What does the nanobody cover on its target, the RCK C-terminal domain-containing protein from Corallococcus? It covers a mostly greasy patch made of one helix face, a short strand and several loops, with lysines around its edge. The helix offers isoleucine and leucine, the strand leucine and valine, and the loops add a leucine, a methionine and a phenylalanine. The binder is a single antibody domain of 115 residues that meets this patch mainly with its first two CDR loops, helped by the framework and CDR3. All the structures here are computed, and every shift in binding is a prediction, not a measurement.

Target sequence: MTRMPRVFLYNPFESDCIEDLIDRWIKAEVARGWTKELVRVRHGPDKPLDDLKPGDTLYIIGHGDVTPNRMVDRAASDGGTPEVLQPHELAARLLADGLTDRAITIKIYSCLAARGVLDSFATNAAIQIKLKCGSNAGMSCKFNIYGYDEIVSILVLNPQTGEYGKFVGELKQDVTGESDDTIELTTVKASSSRRLLVKKGFGFM

Starting binder sequence: EVQLVESGGGLVQAGESLRLSCAASGSGLRVYAMGWYRQPPGKQREGVAAIILDEVTKYAESVKGRFAISKANAKNTVYLQMNSLRPEDTAVYYCKVLGPGRSYWGQGTQVTVSS

In silico complex, binder last:
């Protein structure tokens, strides 16, 4: 049997805010029976992404923001000043962390980040990642890059289905003003909102 | 300096087709992506279709299966083939070009679909 592909859960921020989401994702995977090999990594010295190998998947985890074209370390409801990454900053950080041109799958896992056609954070970030981390001055790459155009959950147990998975969420606004808005999980898998942004191959076309 | 020249708009009947084009030119121009946005009457501008790095196409859900984006690379020209047009496709259509460090907008072309 060949090596099983791994799933890297990557916090691109200096702050620890995303670590809580990664903790919950890993806990859910353990409860599901450890059906996938998860690797926890974060932005930092010593090239933490050097260990990516062909077939691995890289999840780049962050929050969407009402301000377009950026990813943040915390939801607006959490308060405080968020740490912000623009598309080019994320790509530069990935390069500095050791992301090179390898046959992997890259998933920009941030709510609503692929929504829109050209002005989405995920589209701009995917372009910058190819340009900085691809081969032949970004004219080719061995990786696919995806984004998500809906609200998406981390790995959770869905009470409606009794199954573990990643799901599309819906914002439920309280029109009475008596409680805060909430995110309710649907039974639709997050993969249904996944959009290809950069396709592996030669860019000589 | 970058120039965008849009063409192909007009008045058509529901069910008919139109083909929009947008030619981008400029000294030293690098084009990462090209696409189309539209602004229906009284509504906010919304994305319609894009082609990213000459390879990946992306469509708004409302136009999938009816619209097709393509690009003539030698000319930096993007086309939007719009089939099975509906009155709700009525809008000003704008070309957008994404380059290094900035993006560029066309001046827009009117598409009107009568029932």
């Amino acid at each position: 049997m060949t090596r099983m592909p791994r799933v890297f859960l990557y916090n691109p921020f200096e702050s620890d805010c995303i670590e809580d989401l990664i903790d919950r994702w890993i806990k859910a995977e353990v409860a599901r029976g450890w059906t996938k090999e998860l690797v926890r990594v974060r932005h930092g010295p010593d090239k933490p992404l050097d260990d990516l190998k062909p077939g691995d998947t890289l999840y780049i985890i962050g929050h969407g923001d009402v301000t377009p074209n950026r990813m943040v370390d915390r939801a607006a409801s959490d308060g405080g000043t968020p740490e912000v990454l623009q598309p080019h900053e994320l790509a530069a950080r990935l390069l500095a962390d050791g992301l090179t041109d390898r046959a992997i799958t890259i998933k920009i896992y941030s709510c609503l980040a692929a929504r829109g056609v050209l002005d989405s954070f995920a589209t701009n970030a995917a372009i910058q990642i190819k340009l900085k981390c691809g081969s032949n001055a970004g004219m080719s790459c061995k990786f696919n890059i995806y984004g998500y155009d809906e609200i998406v959950s981390i790995l959770v147990l869905n009470p409606q289905t009794g199954e573990y998975g990643k799901f599309v969420g819906e914002l439920k606004q309280d029109v009475t003003g008596e409680s805060d808005d909430t995110i309710e999980l649907t039974t639709v898998k997050a993969s249904s909102s996944r959009r290809l942004l950069v396709k592996k191959g030669f860019g000589f076309m | 300096e970058v120039q965008l020249v849009e063409s192909g708009g007009g008045l058509v009947q529901a069910g008919e087709s139109l083909r929009l084009s947008c030619a981008a030119s400029g000294s030293g121009l690098r084009v990462y992506a090209m696409g189309w946005y539209r602004q229906p009457p009284g509504k906010q501008r919304e994305g319609v279709a894009a082609i990213i790095l000459d390879e990946v196409t992306k469509y708004a859900e409302s136009v999938k299966g009816r619209f097709a984006i393509s690009k003539a690379n030698a000319k930096n020209t993007v086309y939007l083939q719009m089939n099975s047009l509906r009155p709700e496709d009525t809008a000003v259509y704008y070309c957008k070009v994404l380059g290094p460090g900035r993006s560029y907008w066309g001046q827009g072309t009117q598409v009107t679909v009568s029932s």

Residues are numbered sequentially along each chain, so binder numbers are not a standard antibody scheme. On the target, the helix face includes Ile127, Lys130 and Leu131, the strand is Leu196 to Val198, and the loops include Val117, Leu118 and Met205. In the starting binder, Tyr32 sits against Ile127 and Leu131, Ile52 against Thr123 and Ile127, and Lys58 hydrogen-bonds to the backbone of Ala114 and Gly116. This design is the first template. A mutation that improves the prediction is carried into the next template; any other is dropped.

## Candidate 1: p.Glu55Arg

Problem: Glu55, in the binder's CDR2, lies at the edge of the interface, in slight contact with the target's Lys130, Lys199, Phe202 and Gly203. What happens when its negative charge becomes positive?

Solution: The mutation is predicted to impair binding, and the template stays as it is. The model no longer settles on a reliable pose, so there are no new contacts to read. A likely factor is charge: arginine brings a positive group towards two target lysines.

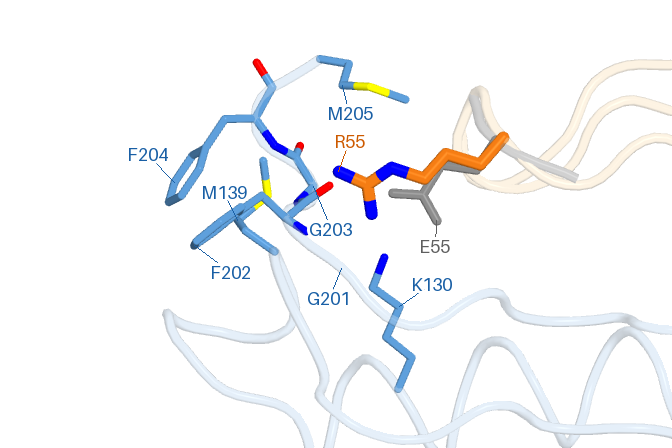
p.Glu55Arg laid onto the template's pose, old side chain gray, new one orange, and target residues including Lys130, Phe202 and Met205 in blue. In every panel, a dashed line is a polar contact in that particular model; the text counts only contacts that most of the models share.

## Candidate 2: p.Leu98Ile

Problem: Leu98 in CDR3 lightly touches the target's Leu118, Asn124 and Ile127. Does isoleucine, equally greasy and equal in size, serve as well?

Solution: Predicted affinity decreases, so leucine is kept. The candidate yields no dependable pose. Since size and polarity hardly change, the difference in branching is the likeliest cause, though such light contacts do not really explain the loss.

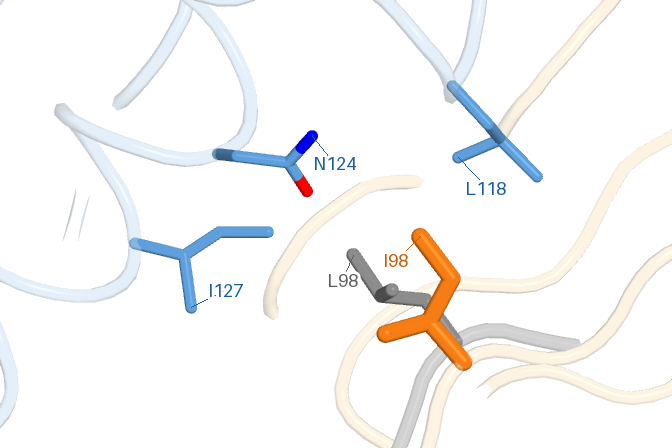
p.Leu98Ile laid onto the template's pose, with target residues Leu118, Asn124 and Ile127.

## Candidate 3: p.Asp54Gly

Problem: Asp54, in CDR2, has only a marginal contact with the target's Met205. What does the interface do if this charged side chain is removed altogether?

Solution: The result is a predicted gain, and Gly54 enters the template. Glycine itself only grazes Phe204 and Met205, but the binder's Val31, Met34 and Ile51 now all pack against Met205. Leu53 gives up its packing on Ile127. Removing a charged side chain probably suits this greasy spot and leaves its neighbours room to close in.

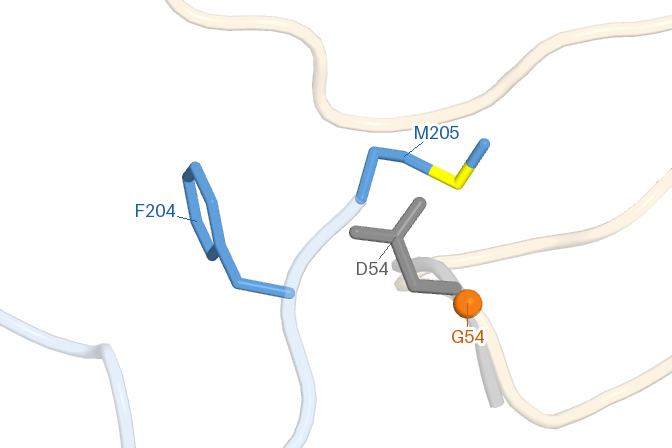
p.Asp54Gly beside target residues Phe204 and Met205.

## Candidate 4: p.Glu55Gly

Problem: In the new template, Glu55 still makes light contact with the target's Lys199, Phe202 and Gly203. Can this side chain be trimmed away too?

Solution: The mutation is predicted to destabilize the complex severely, and Glu55 stays. No trustworthy pose remains. The lost contacts look too small to account for so large an effect; one possibility is that a second glycine, right after Gly54, makes the loop too flexible.

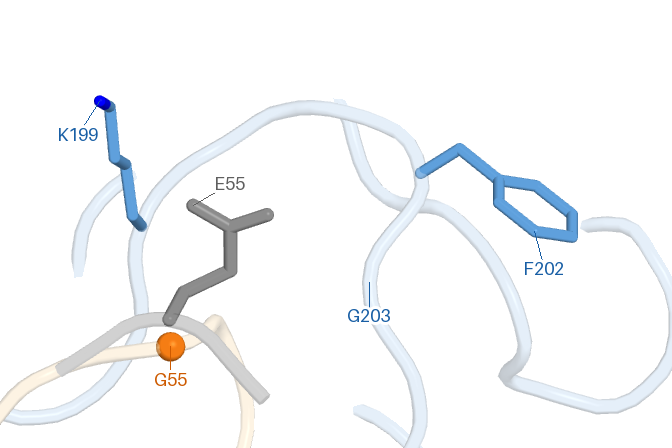
p.Glu55Gly laid onto the template's pose, with target residues Lys199, Phe202 and Gly203.

## Candidate 5: p.Ile51Phe

Problem: Ile51 in CDR2 packs against the target's Met205. Would a larger, aromatic side chain cover that methionine better?

Solution: No gain appears: predicted affinity decreases and the template keeps Ile51. The modelled placement of the candidate is too uncertain to interpret. Phenylalanine is just as greasy, so its extra bulk is the probable difficulty.

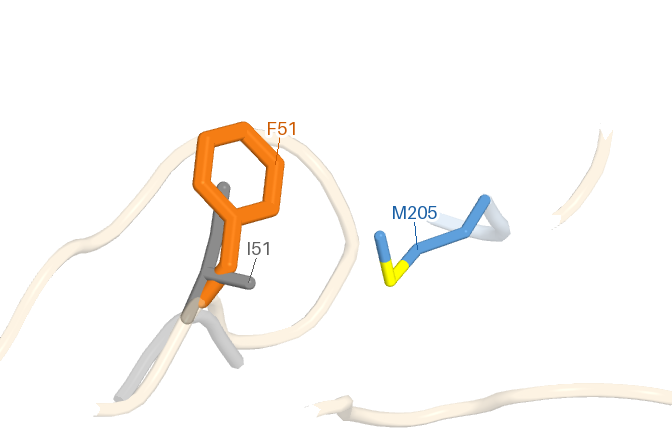
p.Ile51Phe and the target's Met205.

## Candidate 6: p.Gly54Ile

Problem: Gly54, now in the template, brushes the target's Phe204 and Met205. Both are greasy, so does a greasy side chain do better here than none?

Solution: The model predicts a loss, and Gly54 remains. The candidate does not dock in a way the model can vouch for. Polarity should suit isoleucine here, which suggests that size is what counts against it.

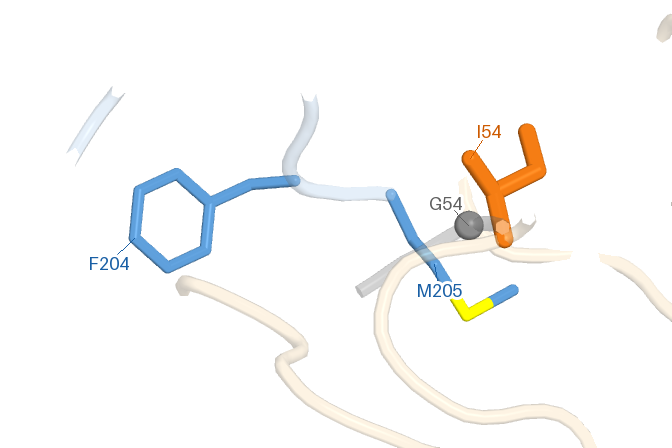
p.Gly54Ile with target residues Phe204 and Met205.

## Candidate 7: p.Gly99Ala

Problem: Gly99 lies in CDR3 but has no steady contact with the target. Does adding a single methyl group there matter?

Solution: Predicted binding is essentially unchanged, and the template keeps glycine. Alanine has no steady target contact either. A small addition away from the target would be expected to do little.

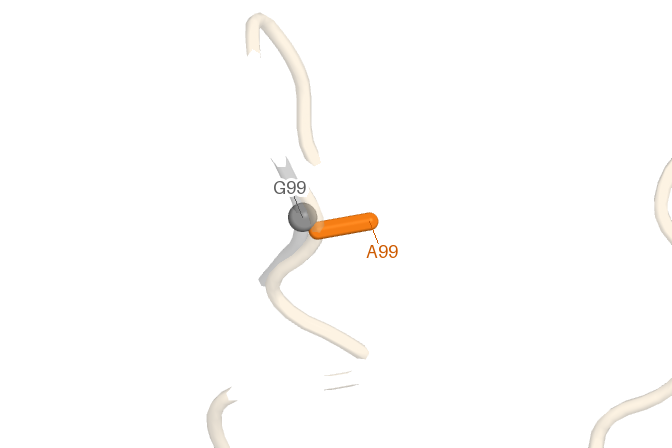
p.Gly99Ala in CDR3, where no target residue is close enough to be drawn.

## Candidate 8: p.Gly54Lys

Problem: Position 54 comes up again, with Gly54 still only grazing Phe204 and Met205. What does a long, positively charged side chain do there?

Solution: Lysine is predicted to impair binding, and Gly54 stays in place. Once more the model cannot commit to a pose. Lysine and isoleucine differ in charge and polarity but share bulk, so lack of space is the simplest reading for both.

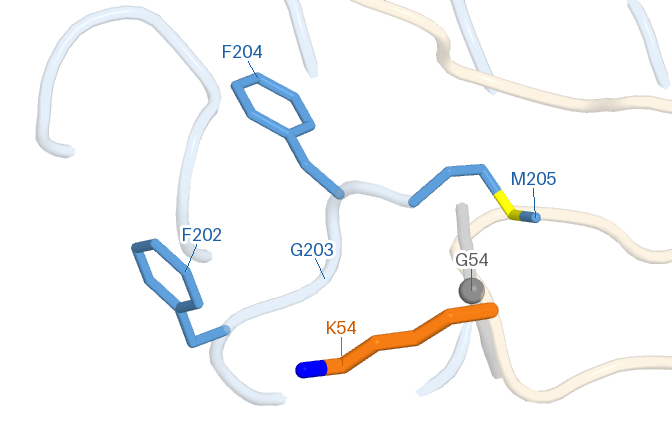
p.Gly54Lys near target residues Phe202, Gly203, Phe204 and Met205.

## Candidate 9: p.Leu53Val

Problem: Leu53, in CDR2, packs against the target's Lys130, and its backbone hydrogen-bonds with the backbone of Phe204. Is a shorter greasy side chain enough?

Solution: The complex is predicted to be destabilized, so Leu53 is retained. No firm pose emerges for the candidate. Valine is as nonpolar as leucine but smaller, and probably covers less of the target surface.

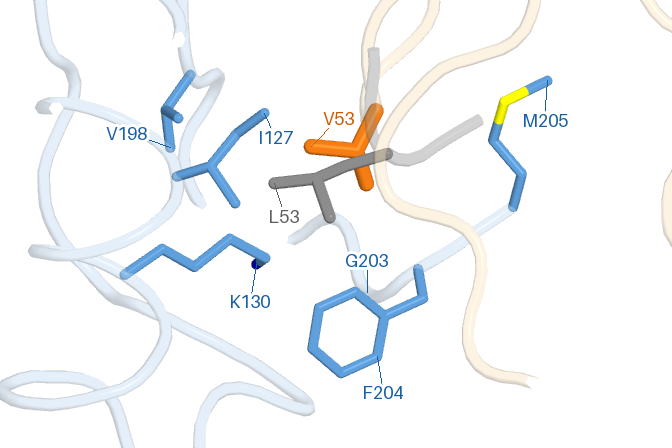
p.Leu53Val with target residues including Ile127, Lys130, Val198 and Phe204.

## Candidate 10: p.Ala33Trp

Problem: Ala33, in CDR1, makes slight contact with the target's Leu118, Ile127 and Met205. Could the largest aromatic side chain fill in between these three greasy residues?

Solution: There is a large predicted loss, and the template keeps alanine. The modelled complex is no longer dependable. Tryptophan is far bigger than alanine, and there is probably no room for it so close to the target.

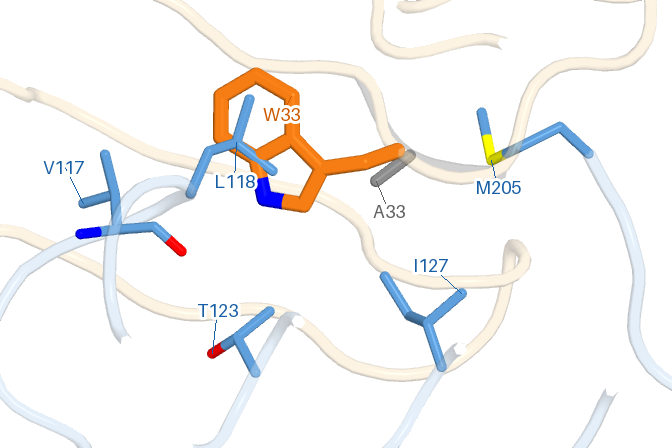
p.Ala33Trp laid onto the template's pose, with target residues including Leu118, Ile127 and Met205.

## Candidate 11: p.Lys58Tyr

Problem: Lys58, in CDR2, hydrogen-bonds to the backbone of the target's Ala114 and Gly116 and to Thr123, and also packs against Leu197. Can an aromatic residue replace all this?

Solution: Predicted affinity stays about level, and the template keeps lysine. Tyr58 gives up the hydrogen bonds and packs instead against Val117 and Arg195. Nearby, Leu53 regains its packing on Ile127, while Tyr37 loses Val117 and Lys71 loses Met205. Packing gained seems roughly to offset polar contacts lost.

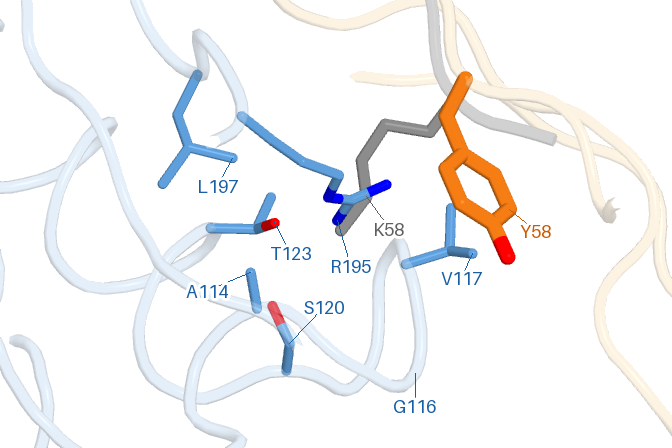
p.Lys58Tyr with target residues including Ala114, Gly116, Val117, Thr123 and Arg195.

## Candidate 12: p.Ala50Tyr

Problem: Ala50, at the start of CDR2, sits against the target's Val117 and Leu118. Does a tyrosine strengthen that contact?

Solution: It is predicted to impair binding badly, and Ala50 stays. The candidate leaves no pose worth reading in detail. Alanine already lies against the target, so a much larger ring in its place probably clashes or pushes the two surfaces apart.

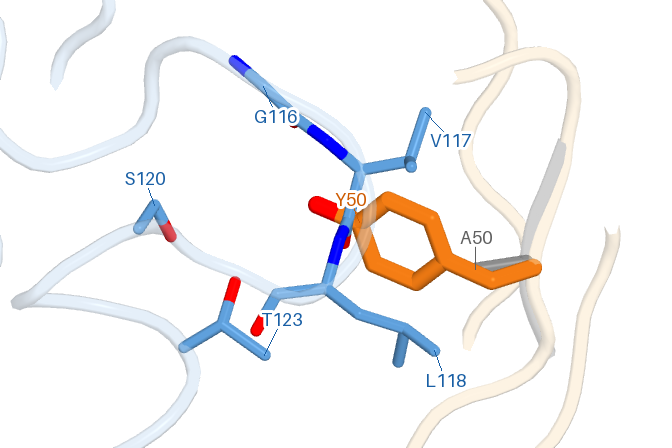
p.Ala50Tyr laid onto the template's pose, with target residues including Val117, Leu118 and Thr123.

## Candidate 13: p.Leu53Phe

Problem: Leu53 packs against the target's Lys130, and its backbone bonds with that of Phe204. Having seen a smaller residue here, what does a larger, aromatic one do?

Solution: This brings a large predicted gain, and Phe53 joins Gly54 in the template. The ring packs against Ile127, Lys130, Leu131, Val198 and Gly203, and the backbone bond to Phe204 survives. The binder's Lys96 loses its packing on Leu118 and its salt bridge with Asp119, apparently a cost the model can absorb. The broad, greasy ring likely suits the surface between helix and strand.

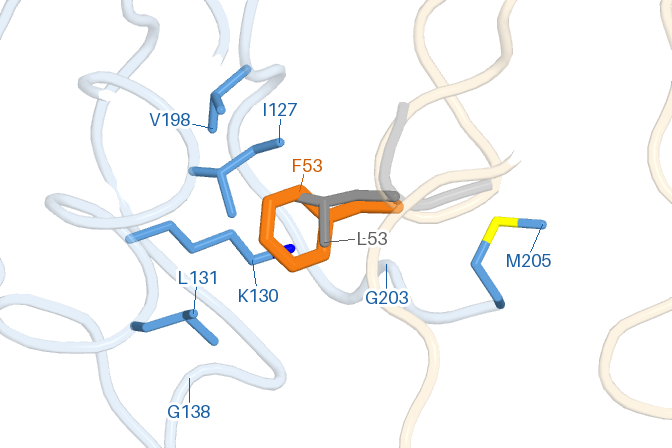
p.Leu53Phe with target residues including Ile127, Lys130, Leu131, Val198 and Gly203.

## Candidate 14: p.Glu55Arg

Problem: The first mutation returns in a changed template, beside Phe53 and Gly54. Glu55 still only skims Lys199, Phe202 and Gly203. Does arginine fare any differently now?

Solution: Predicted binding holds steady, and Glu55 is kept. This time the pose is clear: Arg55 packs against Lys199 and Gly203 and hydrogen-bonds to the backbone of Lys200 and Phe202, while Lys71 now packs against Phe204. Arginine also sits near the like charge of Lys199, which may cancel what the new contacts add.

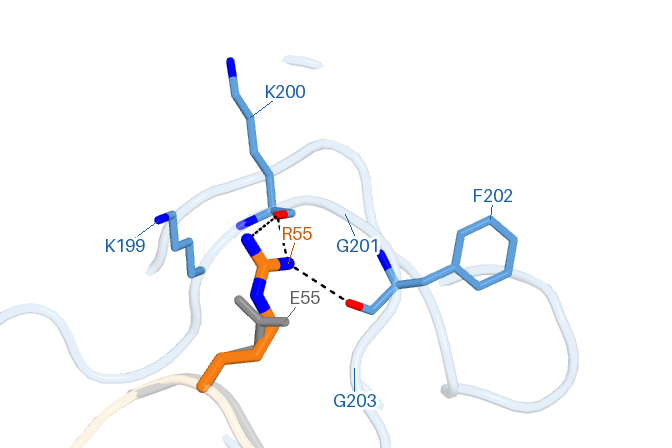
p.Glu55Arg with target residues Lys199, Lys200, Gly201, Phe202 and Gly203.

## Candidate 15: p.Ala33Gly

Problem: In the current template, Ala33 packs against the target's Leu118. If a large residue does not suit this position, does the smallest one?

Solution: Predicted affinity falls, so alanine remains. Gly33 has only faint contact with Leu118 and Met205, although the binder's Lys96 now packs against Leu118. The missing methyl group probably costs some greasy contact that Lys96 does not make up.

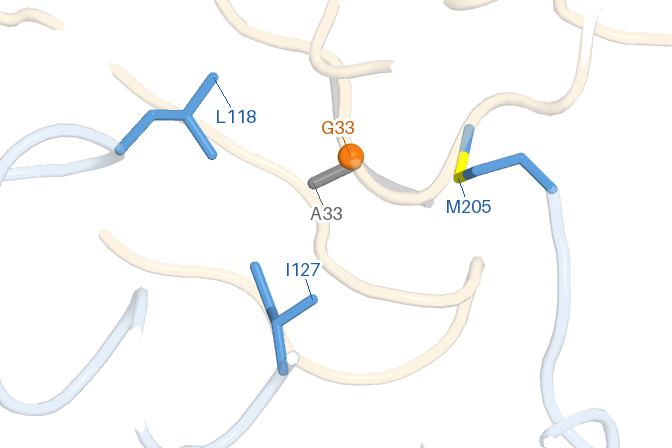
p.Ala33Gly with target residues Leu118, Ile127 and Met205.

## Candidate 16: p.Tyr32Val

Problem: Tyr32, in CDR1, packs against the target's Ile127 and Leu131. Is its aromatic ring needed, or will a small greasy side chain do?

Solution: Valine is predicted to improve binding, and Val32 enters the template with Phe53 and Gly54. It packs against the same two residues. Elsewhere, Lys71 gains a hydrogen bond to the backbone of Phe204, the backbone of Pro100 gains one to Gln128, and Leu98 loses its packing on Leu118. A wholly nonpolar side chain may simply match Ile127 and Leu131 better, though the new bonds may also contribute.

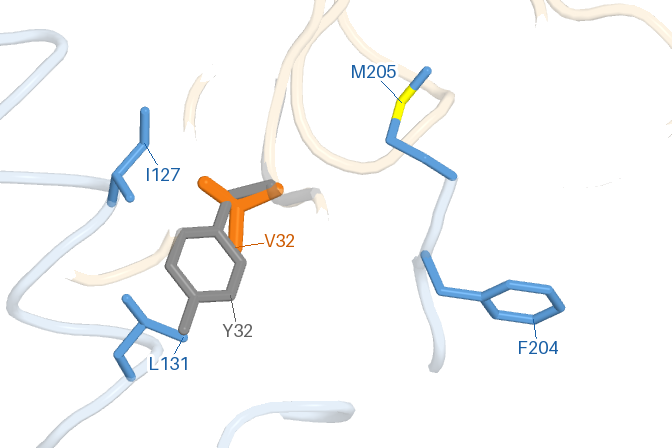
p.Tyr32Val with target residues Ile127, Leu131, Phe204 and Met205.

## Candidate 17: p.Phe53Glu

Problem: Phe53 packs against Ile127, Lys130, Leu131, Val198 and Gly203. With Lys130 so close, could a negative charge do better than a ring?

Solution: A large predicted loss follows, and Phe53 stays. Glu53 does form a salt bridge with Lys130, and it keeps the backbone bond to Phe204. Gly54 adds a backbone bond to Phe204, and Glu55 a salt bridge with Lys199. But the packing on Ile127, Leu131 and Val198 is gone, as is the hydrogen bond from Lys71. The likely lesson is that a charge cannot replace greasy cover here.

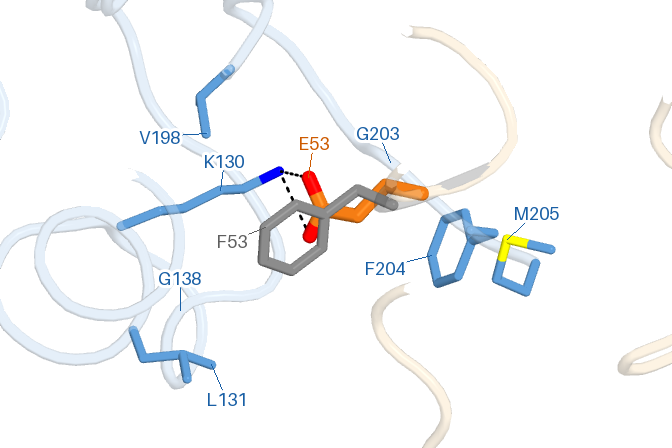
p.Phe53Glu with target residues including Lys130, Leu131, Val198, Gly203 and Phe204.

## Candidate 18: p.Glu55Arg

Problem: Arginine is tried at position 55 again, now with Val32 in the template. Glu55 has the same light contacts with Lys199, Phe202 and Gly203. Does the new background change the answer?

Solution: The prediction hardly moves, and the template keeps Glu55. Arg55 again packs against Lys199 and Gly203 and bonds to the backbone of Lys200 and Phe202, still close to the like charge of Lys199. Lys71 loses its hydrogen bond to the backbone of Phe204. Gains and losses seem to balance.

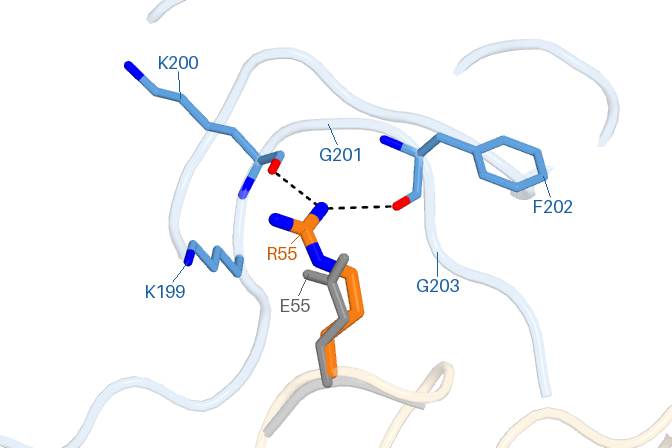
p.Glu55Arg with Val32 in the template, and target residues Lys199, Lys200, Gly201, Phe202 and Gly203.

## The final design

Which design comes out best? It is the template carrying p.Tyr32Val/p.Leu53Phe/p.Asp54Gly, with a large predicted gain over the starting binder and a confidently modelled interface.

Final binder sequence: EVQLVESGGGLVQAGESLRLSCAASGSGLRVVAMGWYRQPPGKQREGVAAIIFGEVTKYAESVKGRFAISKANAKNTVYLQMNSLRPEDTAVYYCKVLGPGRSYWGQGTQVTVSS

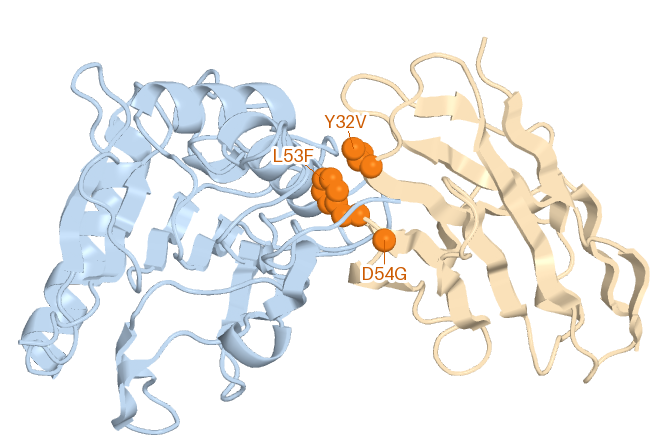
The whole final complex, target pale blue and binder pale orange, with the side chains that differ from the start shown as orange spheres.

## What this target wants from a binder

Which positions carry the interface? In these predictions, position 53 matters most. It favors a large aromatic side chain over Ile127, Leu131 and Val198; leucine does less well, and valine and glutamate fall short of the residues they replace. Position 32 favors small, greasy valine over tyrosine against Ile127 and Leu131.

Where is space tight? Position 54 favors glycine over aspartate, isoleucine and lysine. Position 33 favors alanine, with glycine too small and tryptophan far too large. Alanine at 50 and isoleucine at 51 also look better than the bulky aromatics tried there.

Where is there freedom? Position 58 accepts lysine or tyrosine, and position 99 glycine or alanine. Position 55 takes glutamate, or arginine once Phe53 is present, but not glycine, at least beside Gly54. Leucine at 98 is preferred to isoleucine, for reasons that stay unclear.

What should be avoided? The predictions disfavor bulk where the binder already sits close to the target, and trading greasy cover of the helix and strand for a salt bridge to Lys130.